# Antibody Fv variants against ParM

The target is the chromosome segregation protein ParM from Enterobacteriaceae.

Target sequence: MNNANMLEDGTEHRLERFSRIQKDALVLLLLCKEKGTAIVPFTRLLGFINSVPDCQVVAESNLRKSLKTLQQNGYVWKYRNKNDLTVSFELTSSGELQATSFRVRRLEAWGQADE

Starting Fv, numbered sequentially along each chain: VH: QVQLVQSGAEVKKPGSSVKVSCKASGGTFSKLTISWVRQAPGQGLEYLGWINLKYDQIKYNEKFKGRVTITADKSTSTAYMELSSLRSEDTAVYYCARIATYSRNRPYFSYWGQGTMVTVSS VL: DVVMTQSPLSLPVTLGQPASISCRSSQSDIAILLYGGFHWFQQRPGQSPRRLIYKISNRDSGVPDRFSGSGSGTDFTLKISRVEAEDVGVYYCMQNLKGSSTFGQGTKLEIK

Here is the predicted structure of the unmutated complex.
């Protein structure tokens, strides 16, 4: 387990802006966690993000870059399985808060939330 | 709690327009999302569109391609749906509803108006 | 294009027995929730519809616990563990994708 995305003094890194791919990845991890799967393989994330019609296909390299940035800024943990070398991701506490915020904003934008 | 009360039944000729009202009471109208759904006799539900009153955002079902207009009057807490260029296949019960899936105000309840029958006949 | 197929269209059930209604989408449960939601509605005879289940499996307020929703991959299910006379009506699934909503065809539940 690698915690390199934590600051030495305990202060988390913060992104000022998020790409669509980064937002999608965070929300997907949140949804998977709600369904009982907190640690999600990269290939499954890639499959999910590309399963929506009428969306631009996300290249494997672009998703890897987005997840690397999220890891470096403290939003996800990265795991590597020793046996089959699969790479998987899990939300940090900061990642979960950010993903929740993005999901609420999407629901509002799509007429699925109000006050 | 929000209560949605719709205008009465209407009989219209082909080619005309109808405007159905939906008055909200018992809540804060200016923060609601109001959806419009219709149901032809013996048929299923069909989504027309919605208006979010906090952000003044509107989205329409593209099937109706400019025939549907959704508006609201915050001073009277009333949403409106207007359907133009009426055809006989537009004969249906028209509902307004609050069916958003998340709300900051708890407990949250979804609500449907009683429906407005619109009959289009020659 | 999103395709959604509801089955069965007619469901006669013996009082007190379980019932199961299915919707199949061309989109996975995760992808639908990423860009919208998936919900179930009930319309009793002569009444306006009401929401039963939102976001696949969450019961709305006042909905009895004999109703449950689930979804896995492209398959979504509404179950009634023990059908009561008041459950007669038409049931609709609904998918929202980026603010655009589509209802299933409906399933008419009747008591045998």
């Amino acid at each position: 387990m690698n915690n390199a995305n934590m600051l030495e003094d305990g202060t988390e890194h913060r992104l000022e802006r998020f790409s669509r791919i980064q937002k999608d990845a965070l929300v997907l991890l949140l949804l998977c966690k709600e369904k009982g799967t907190a640690i999600v393989p990269f290939t499954r994330l890639l499959g999910f993000i590309n399963s929506v019609p009428d969306c631009q296909v996300v290249a494997e390299s672009n998703l890897r870059k987005s997840l690397k940035t999220l890891q470096q800024n403290g939003y996800v943990w990265k795991y590597r399985n020793k046996n089959d070398l699969t790479v998987s991701f899990e939300l940090t506490s900061s990642g979960e808060l950010q993903a929740t915020s993005f999901r609420v904003r999407r629901l509002e934008a799509w007429g699925q939330a109000d006050e | 709690q929000v209560q949605l009360v719709q205008s009465g039944a209407e009989v219209k000729k082909p080619g005309s327009s109808v405007k159905v009202s939906c008055k909200a009471s018992g809540g804060t109208f200016s923060k609601l999302t109001i959806s419009w759904v219709r149901q032809a006799p013996g048929q299923g539900l069909e989504y027309l569109g919605w208006i979010n009153l906090k952000y003044d955002q509107i989205k329409y079902n593209e099937k109706f391609k400019g025939r549907v207009t959704i508006t609201a009057d915050k001073s009277t807490s009333t949403a409106y749906m207007e359907l133009s260029s009426l055809r006989s296949e537009d004969t249906a019960v028209y509902y307004c509803a609050r069916i958003a899936t998340y709300s900051r105000n708890r407990p949250y309840f979804s609500y449907w108006g009683q429906g407005t029958m619109v009959t289009v006949s020659s | 294009d999103v395709v959604m197929t509801q089955s069965p269209l007619s469901l006669p059930v013996t009082l007190g027995q379980p019932a199961s209604i299915s919707c199949r989408s061309s989109q996975s449960d995760i992808a639908i929730l990423l860009y919208g939601g998936f919900h179930w509605f009930q319309q009793r005879p002569g009444q306006s519809p009401r929401r039963l289940i939102y976001k696949i499996s969450n019961r709305d307020s006042g909905v009895p616990d004999r109703f449950s929703g689930s979804g896995s991959g492209t398959d979504f299910t509404l179950k009634i563990s023990r059908v009561e006379a008041e459950d007669v009506g038409v049931y609709y699934c609904m998918q929202n994708l980026k603010g655009s909503s589509t209802f299933g065809q409906g399933t008419k539940l009747e008591i045998k």

Every structure here is a computed model, and every outcome is a prediction rather than a measurement.

## 1. Heavy-chain T101N

Heavy-chain Thr101 in CDR-H3, which hydrogen-bonds to the backbone of target Gln112, becomes asparagine. The predicted effect is neutral, so the starting design remains the reference, the best design so far. Asn101 only brushes target Gln112, Ala113 and Asp114, suggesting that little depends on threonine here.

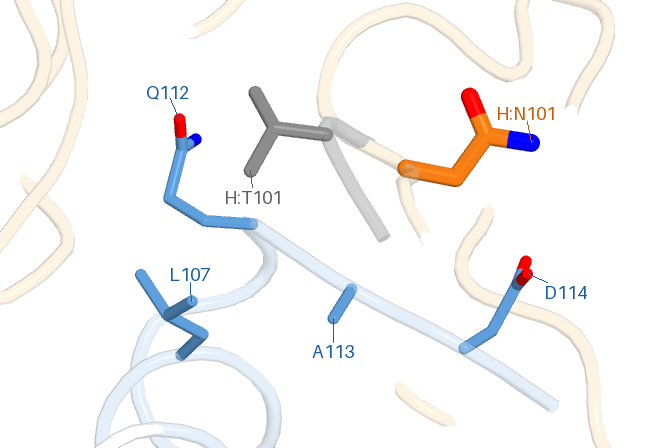
Heavy-chain T101N near target Gln112, Ala113 and Asp114, with the old side chain gray, the new one orange and target residues blue. Dashes in these pictures mark polar contacts in a single prediction; the discussion ignores those that don't recur across predictions.

## 2. Light-chain K98Q

Glutamine replaces light-chain Lys98, a CDR-L3 residue lying against target Trp110. This is predicted to destabilize the complex greatly, and lysine stays. The candidate cannot be placed reliably on the target, so its contacts are unknown. Lysine's long, positively charged side chain may suit the tryptophan ring better than a shorter, neutral amide.

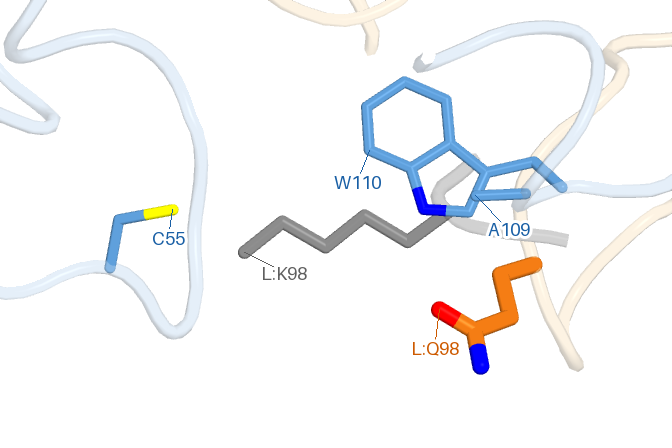
Light-chain K98Q, overlaid on the reference pose, with target Cys55, Ala109 and Trp110.

## 3. Light-chain L34F

In CDR-L1, light-chain Leu34 touches target Asp24, Val27 and Leu28, while its backbone hydrogen-bonds to target Arg106. Replacing it with phenylalanine has a positive predicted effect, and this candidate becomes the reference.

Phe34 keeps those neighbors and also reaches target Leu31 and Val52. The larger ring probably fills this mostly hydrophobic patch more completely. Elsewhere, light-chain Asn96 gains a hydrogen bond to target Gln112, while light-chain Tyr35 loses one to target Asp24.

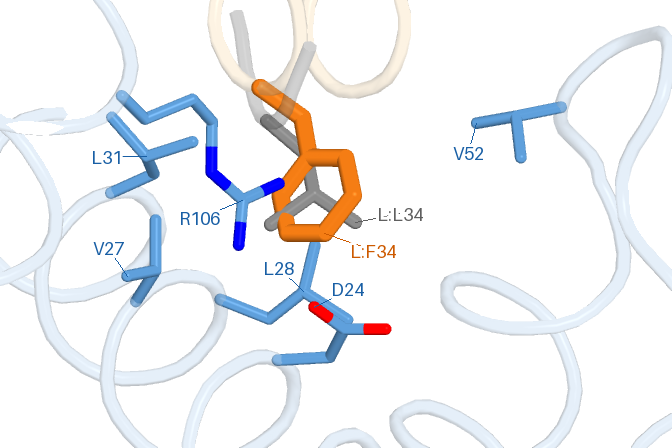
Light-chain L34F among target Asp24, Val27, Leu28, Leu31, Val52 and Arg106.

## 4. Heavy-chain S103G and light-chain K55E

Heavy-chain Ser103 in CDR-H3 becomes glycine, and light-chain Lys55 in CDR-L2 becomes glutamate. The old residues graze target Asp114 and Arg103, respectively. Together the replacements are predicted to stabilize the complex, and both are carried forward.

Both contacts remain marginal, although light-chain Ile30 now meets target Leu31 and heavy-chain Gln57 hydrogen-bonds to the backbone of target Ala109. A negative charge plausibly suits the surroundings of target Arg103 better than a positive one, but neither replacement can be credited alone.

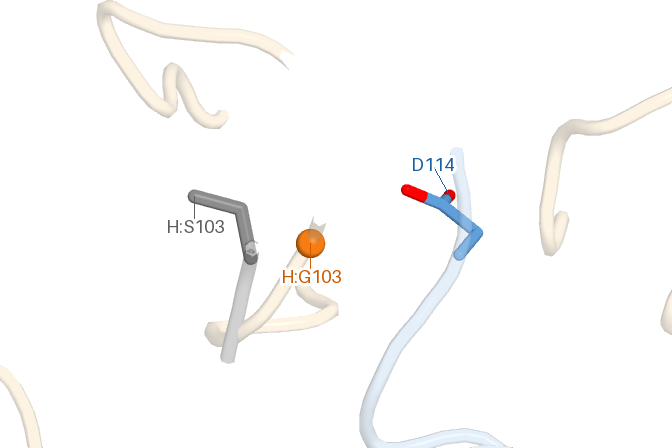
Heavy-chain S103G beside target Asp114.

## 5. Light-chain L33W

Light-chain Leu33 in CDR-L1 rests on target Leu31, and its backbone hydrogen-bonds to target Arg103. With tryptophan here, the predicted effect is negative, and the reference stands. Trp33 lies against target Lys35 instead, and light-chain Ile30 also loses touch with target Leu31. The indole may be too bulky for the space leucine occupies.

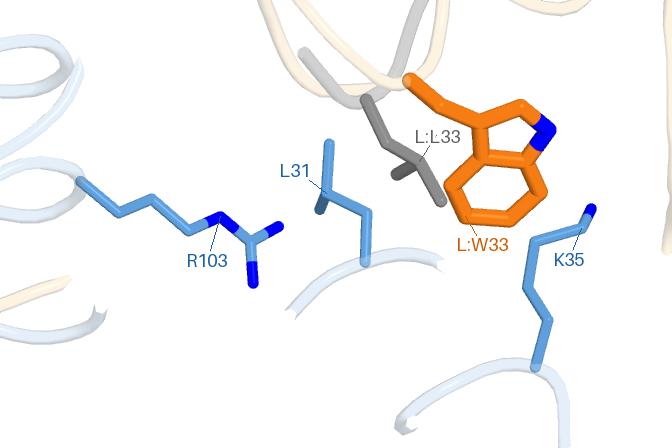
Light-chain L33W with target Leu31, Lys35 and Arg103.

## 6. Light-chain Y35R

Arginine replaces light-chain Tyr35, a CDR-L1 residue contacting target Val52, Pro53 and Trp110. The replacement is predicted to stabilize the complex and enters the reference.

Arg35 keeps target Val52 and Pro53 but gives up Trp110, while light-chain Lys98 gains a salt bridge to target Asp54. Arg35 forms no salt bridge itself, so the benefit may be indirect or may reflect a looser attraction to nearby acidic target residues.

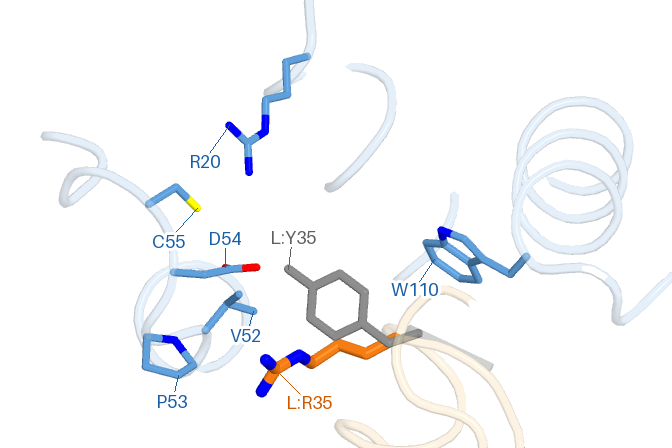
Light-chain Y35R near target Val52, Pro53, Asp54 and Trp110.

## 7. Light-chain R35Y and E55K

Two light-chain positions revert: Arg35, against target Val52 and Pro53, to tyrosine, and Glu55, now salt-bridged to target Arg103, to lysine. The pair has a negative predicted effect and is dropped.

Tyr35 keeps both neighbors and hydrogen-bonds to the backbone of target Pro53. Lys55 pairs with target Glu34 but brings its positive charge close to target Arg103. That repulsion may contribute, although candidate 6 suggests that losing Arg35 could be enough.

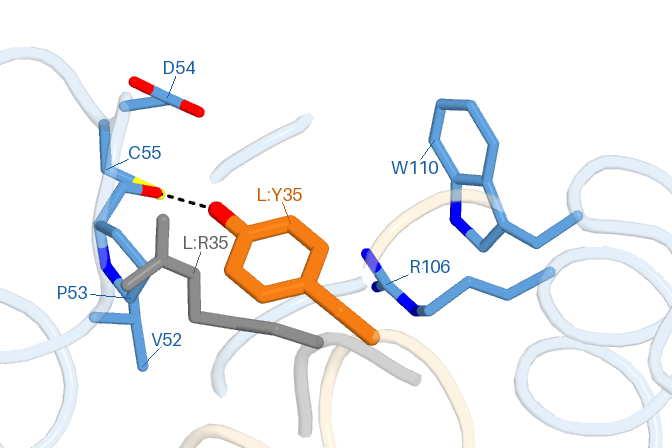
Light-chain R35Y with target Val52, Pro53, Asp54 and Trp110.

## 8. Light-chain F34L and H39Y

Light-chain Phe34, which covers target Asp24, Val27, Leu28, Leu31 and Val52, returns to leucine. In the same loop, His39, hydrogen-bonded to target Gln112, becomes tyrosine. The predicted effect is strongly negative, and neither is kept.

Leu34 falls short of target Leu31 and Val52. Tyr39 hydrogen-bonds to and presses against target Gln112, while light-chain Arg35 leaves target Pro53 for a salt bridge with Asp24, near the like charge of Arg20. Reduced hydrophobic coverage probably explains part of the loss, in line with candidate 3, but the share due to Tyr39 is unknown.

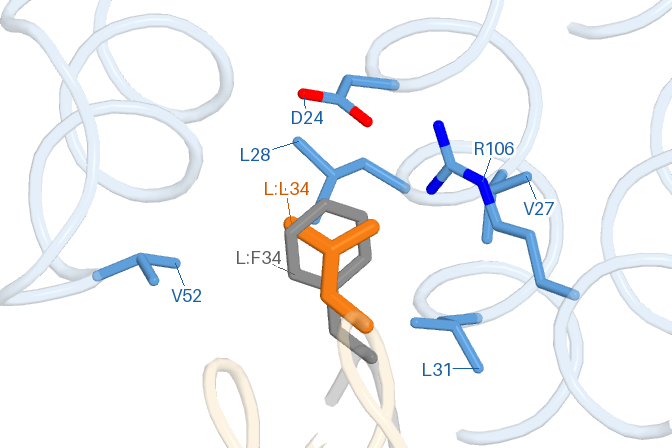
Light-chain F34L among target Asp24, Val27, Leu28, Leu31 and Val52.

## 9. Heavy-chain R104N

Heavy-chain Arg104 in CDR-H3 has no lasting contact with the target. Changing it to asparagine leaves predicted stability about the same, so the reference is retained. Asn104 only skims target Asp114 and Glu115, as might be expected at the edge of an interface.

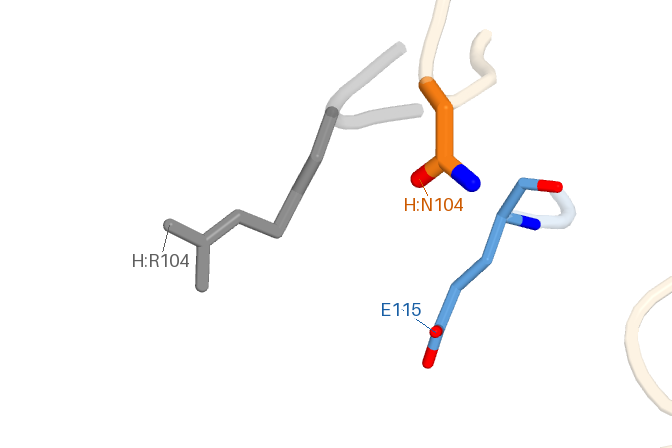
Heavy-chain R104N near target Glu115.

## 10. Heavy-chain T101V and Y102L

Heavy-chain Thr101 becomes valine, and its neighbor Tyr102 becomes leucine. Their backbones hydrogen-bond to those of target Gln112 and Asp114, respectively, and Tyr102 also touches target Val104. No clear change in stability is predicted, and the reference stands.

The backbone pairing survives, with Val101 against target Gln112 and Leu102 against target Leu107 and Ala113. Because that pairing uses main-chain atoms, it probably leaves some freedom in the side chains.

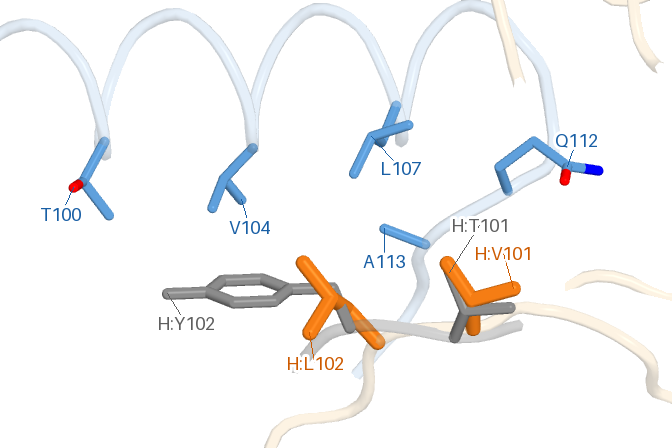
Heavy-chain T101V and Y102L with target Val104, Leu107, Gln112 and Ala113.

## 11. Light-chain F34Y

This replacement adds a hydroxyl to light-chain Phe34, in the patch around target Val27, Leu28 and Leu31. It is predicted to destabilize the complex, so phenylalanine stays. Tyr34 gains a hydrogen bond to target Asp24 but loses contact with Val27. The new bond may not repay the cost of fitting a polar group into largely nonpolar surroundings.

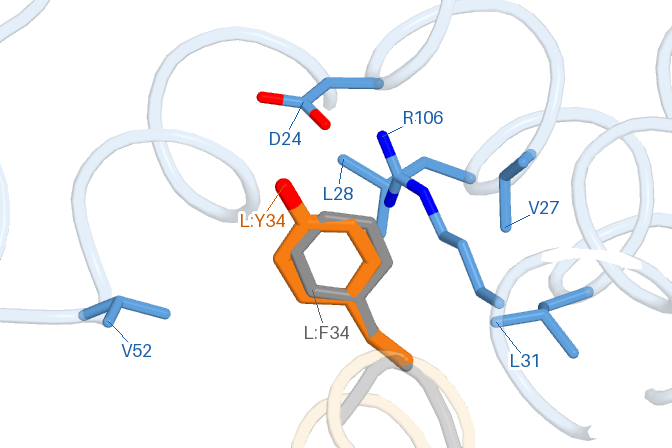
Light-chain F34Y among target Asp24, Val27, Leu28, Leu31 and Val52.

## 12. Heavy-chain Y102F

Heavy-chain Tyr102, resting on target Val104, loses its hydroxyl to become phenylalanine. The predicted effect is negligible, and the reference keeps tyrosine. Phe102 leans on target Leu107 and makes backbone hydrogen bonds with Gln112 and Asp114, so the hydroxyl appears dispensable.

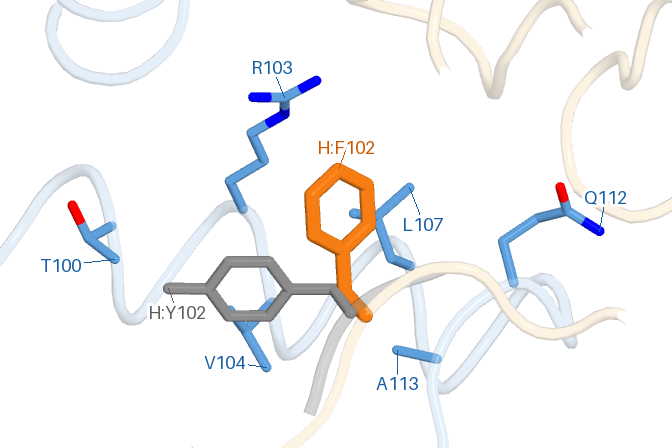
Heavy-chain Y102F near target Val104, Leu107 and Gln112.

## 13. Light-chain R35Y and N96K

Light-chain Arg35, beside target Val52 and Pro53, becomes tyrosine, while light-chain Asn96 in CDR-L3, beside target Gln112, becomes lysine. The combination is predicted to destabilize the complex severely and is set aside.

Both positions keep their neighbors, and Tyr35 adds target Trp110, so the contacts do not explain the result. Losing Arg35 probably contributes, and the longer, charged Lys96 may fit poorly, but it is not tested alone.

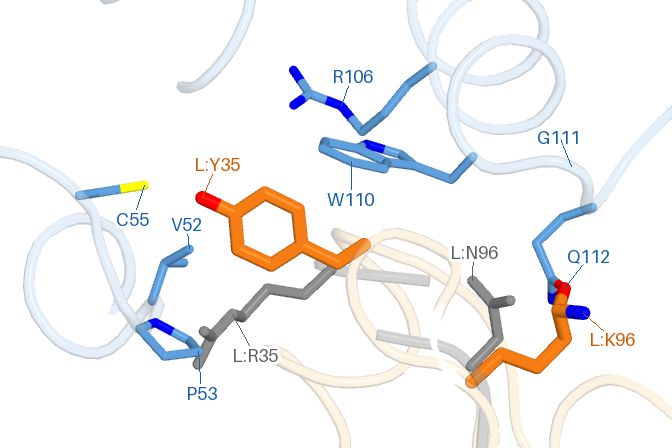
Light-chain R35Y and N96K with target Val52, Pro53, Trp110 and Gln112.

## 14. Heavy-chain G103N

Asparagine replaces heavy-chain Gly103, which has only a glancing contact with target Asp114. Predicted stability is essentially unchanged, and glycine stays. Asn103 reaches target Glu115 without evident benefit, suggesting that this position does not specifically need glycine.

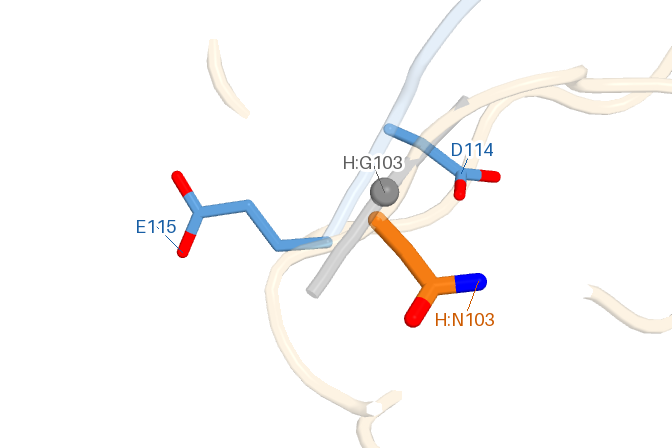
Heavy-chain G103N beside target Asp114 and Glu115.

## 15. Light-chain F34D

Light-chain Phe34, seated among target Asp24, Val27, Leu28, Leu31 and Val52, becomes aspartate. A large negative effect is predicted, and the reference is retained. Modeling gives no dependable arrangement of the complex. Aspartate would likely forfeit the hydrophobic packing while placing a negative charge next to target Asp24.

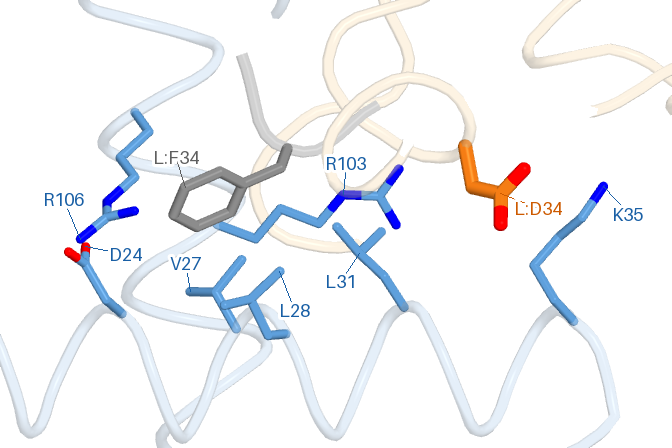
Light-chain F34D, overlaid on the reference pose, with target Asp24, Val27, Leu28 and Leu31.

## 16. Light-chain I30P

Proline replaces light-chain Ile30, a CDR-L1 residue nestled against target Leu31, Cys32, Lys35 and Phe48. This is predicted to destabilize the complex greatly, so isoleucine stays. The candidate's position on the target is too uncertain for contacts to be read. Proline may both reduce nonpolar contact and distort the loop carrying light-chain Leu33 and Phe34.

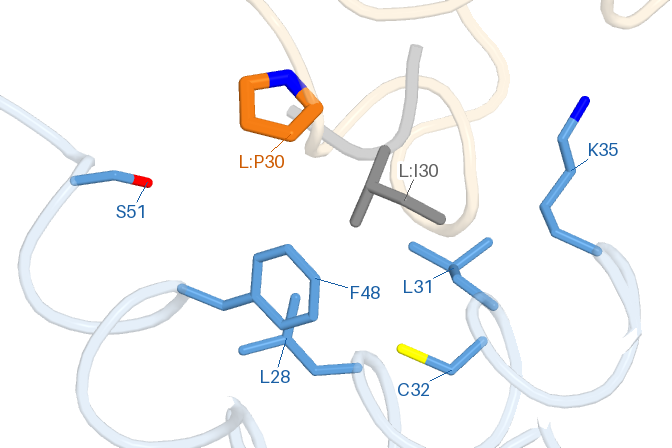
Light-chain I30P, overlaid on the reference pose, with target Leu31, Cys32, Lys35 and Phe48.

## 17. Light-chain I30T and K98A

Light-chain Ile30, in the patch around target Leu31 and Phe48, becomes threonine, and light-chain Lys98 becomes alanine. The lysine lies on target Trp110 and salt-bridges to Asp54, close to the like charge of Arg20. The predicted effect is strongly negative, and neither replacement is adopted.

Thr30 trades the hydrophobic contacts for a hydrogen bond to target Ser51, while Ala98 touches only target Val52. Either loss could matter, since candidates 2 and 16 suggest that both positions are sensitive.

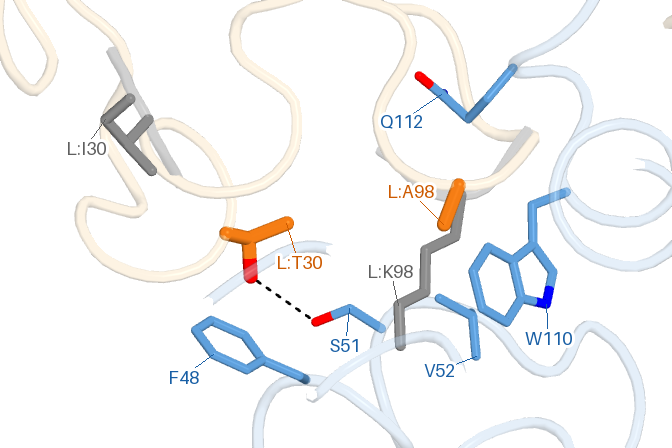
Light-chain I30T and K98A, with the reference binder overlaid on the candidate's pose, near target Phe48, Ser51, Val52 and Trp110.

## The final design

Candidate 6 is the best overall and is predicted to form a far more stable complex than the starting design. It carries heavy-chain S103G and light-chain L34F, Y35R and K55E.

Final sequence: VH: QVQLVQSGAEVKKPGSSVKVSCKASGGTFSKLTISWVRQAPGQGLEYLGWINLKYDQIKYNEKFKGRVTITADKSTSTAYMELSSLRSEDTAVYYCARIATYGRNRPYFSYWGQGTMVTVSS VL: DVVMTQSPLSLPVTLGQPASISCRSSQSDIAILFRGGFHWFQQRPGQSPRRLIYEISNRDSGVPDRFSGSGSGTDFTLKISRVEAEDVGVYYCMQNLKGSSTFGQGTKLEIK

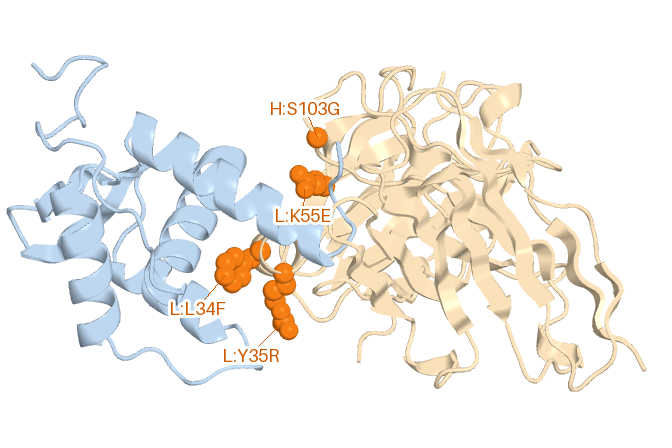
The whole final complex, with the target pale blue, the binder pale orange and side chains that differ from the start as orange spheres.

## What ParM wants from a binder

The predictions favor a well-fitted hydrophobic CDR-L1 against target Val27, Leu28, Leu31, Phe48 and Val52. On the light chain, this means isoleucine at 30, leucine rather than tryptophan at 33, and phenylalanine at 34, where smaller, more polar and charged alternatives all fare worse.

Around that patch, they favor light-chain Arg35 beside target Val52 and Pro53, and light-chain Lys98 against target Trp110 and Asp54. Light-chain Asp29 and Glu55 pair with target Lys35 and Arg103, respectively, although neither contribution is isolated. Light-chain His39 and Asn96 are best kept beside target Gln112, on the evidence of paired replacements only.

The heavy chain holds the target's C-terminal stretch in the model. Heavy-chain Trp50 covers target Ala109 to Gly111, heavy-chain Arg98 pairs with target Asp114, and heavy-chain Lys31 and Lys54 pair with target Glu115, though none of these is varied. Heavy-chain positions 101 and 102 supply backbone hydrogen bonds, and positions 101 to 104 tolerate the side chains tried.

The predictions argue against proline at light-chain 30, against removing light-chain Lys98, and against trading the hydrophobic packing of CDR-L1 for a new hydrogen bond.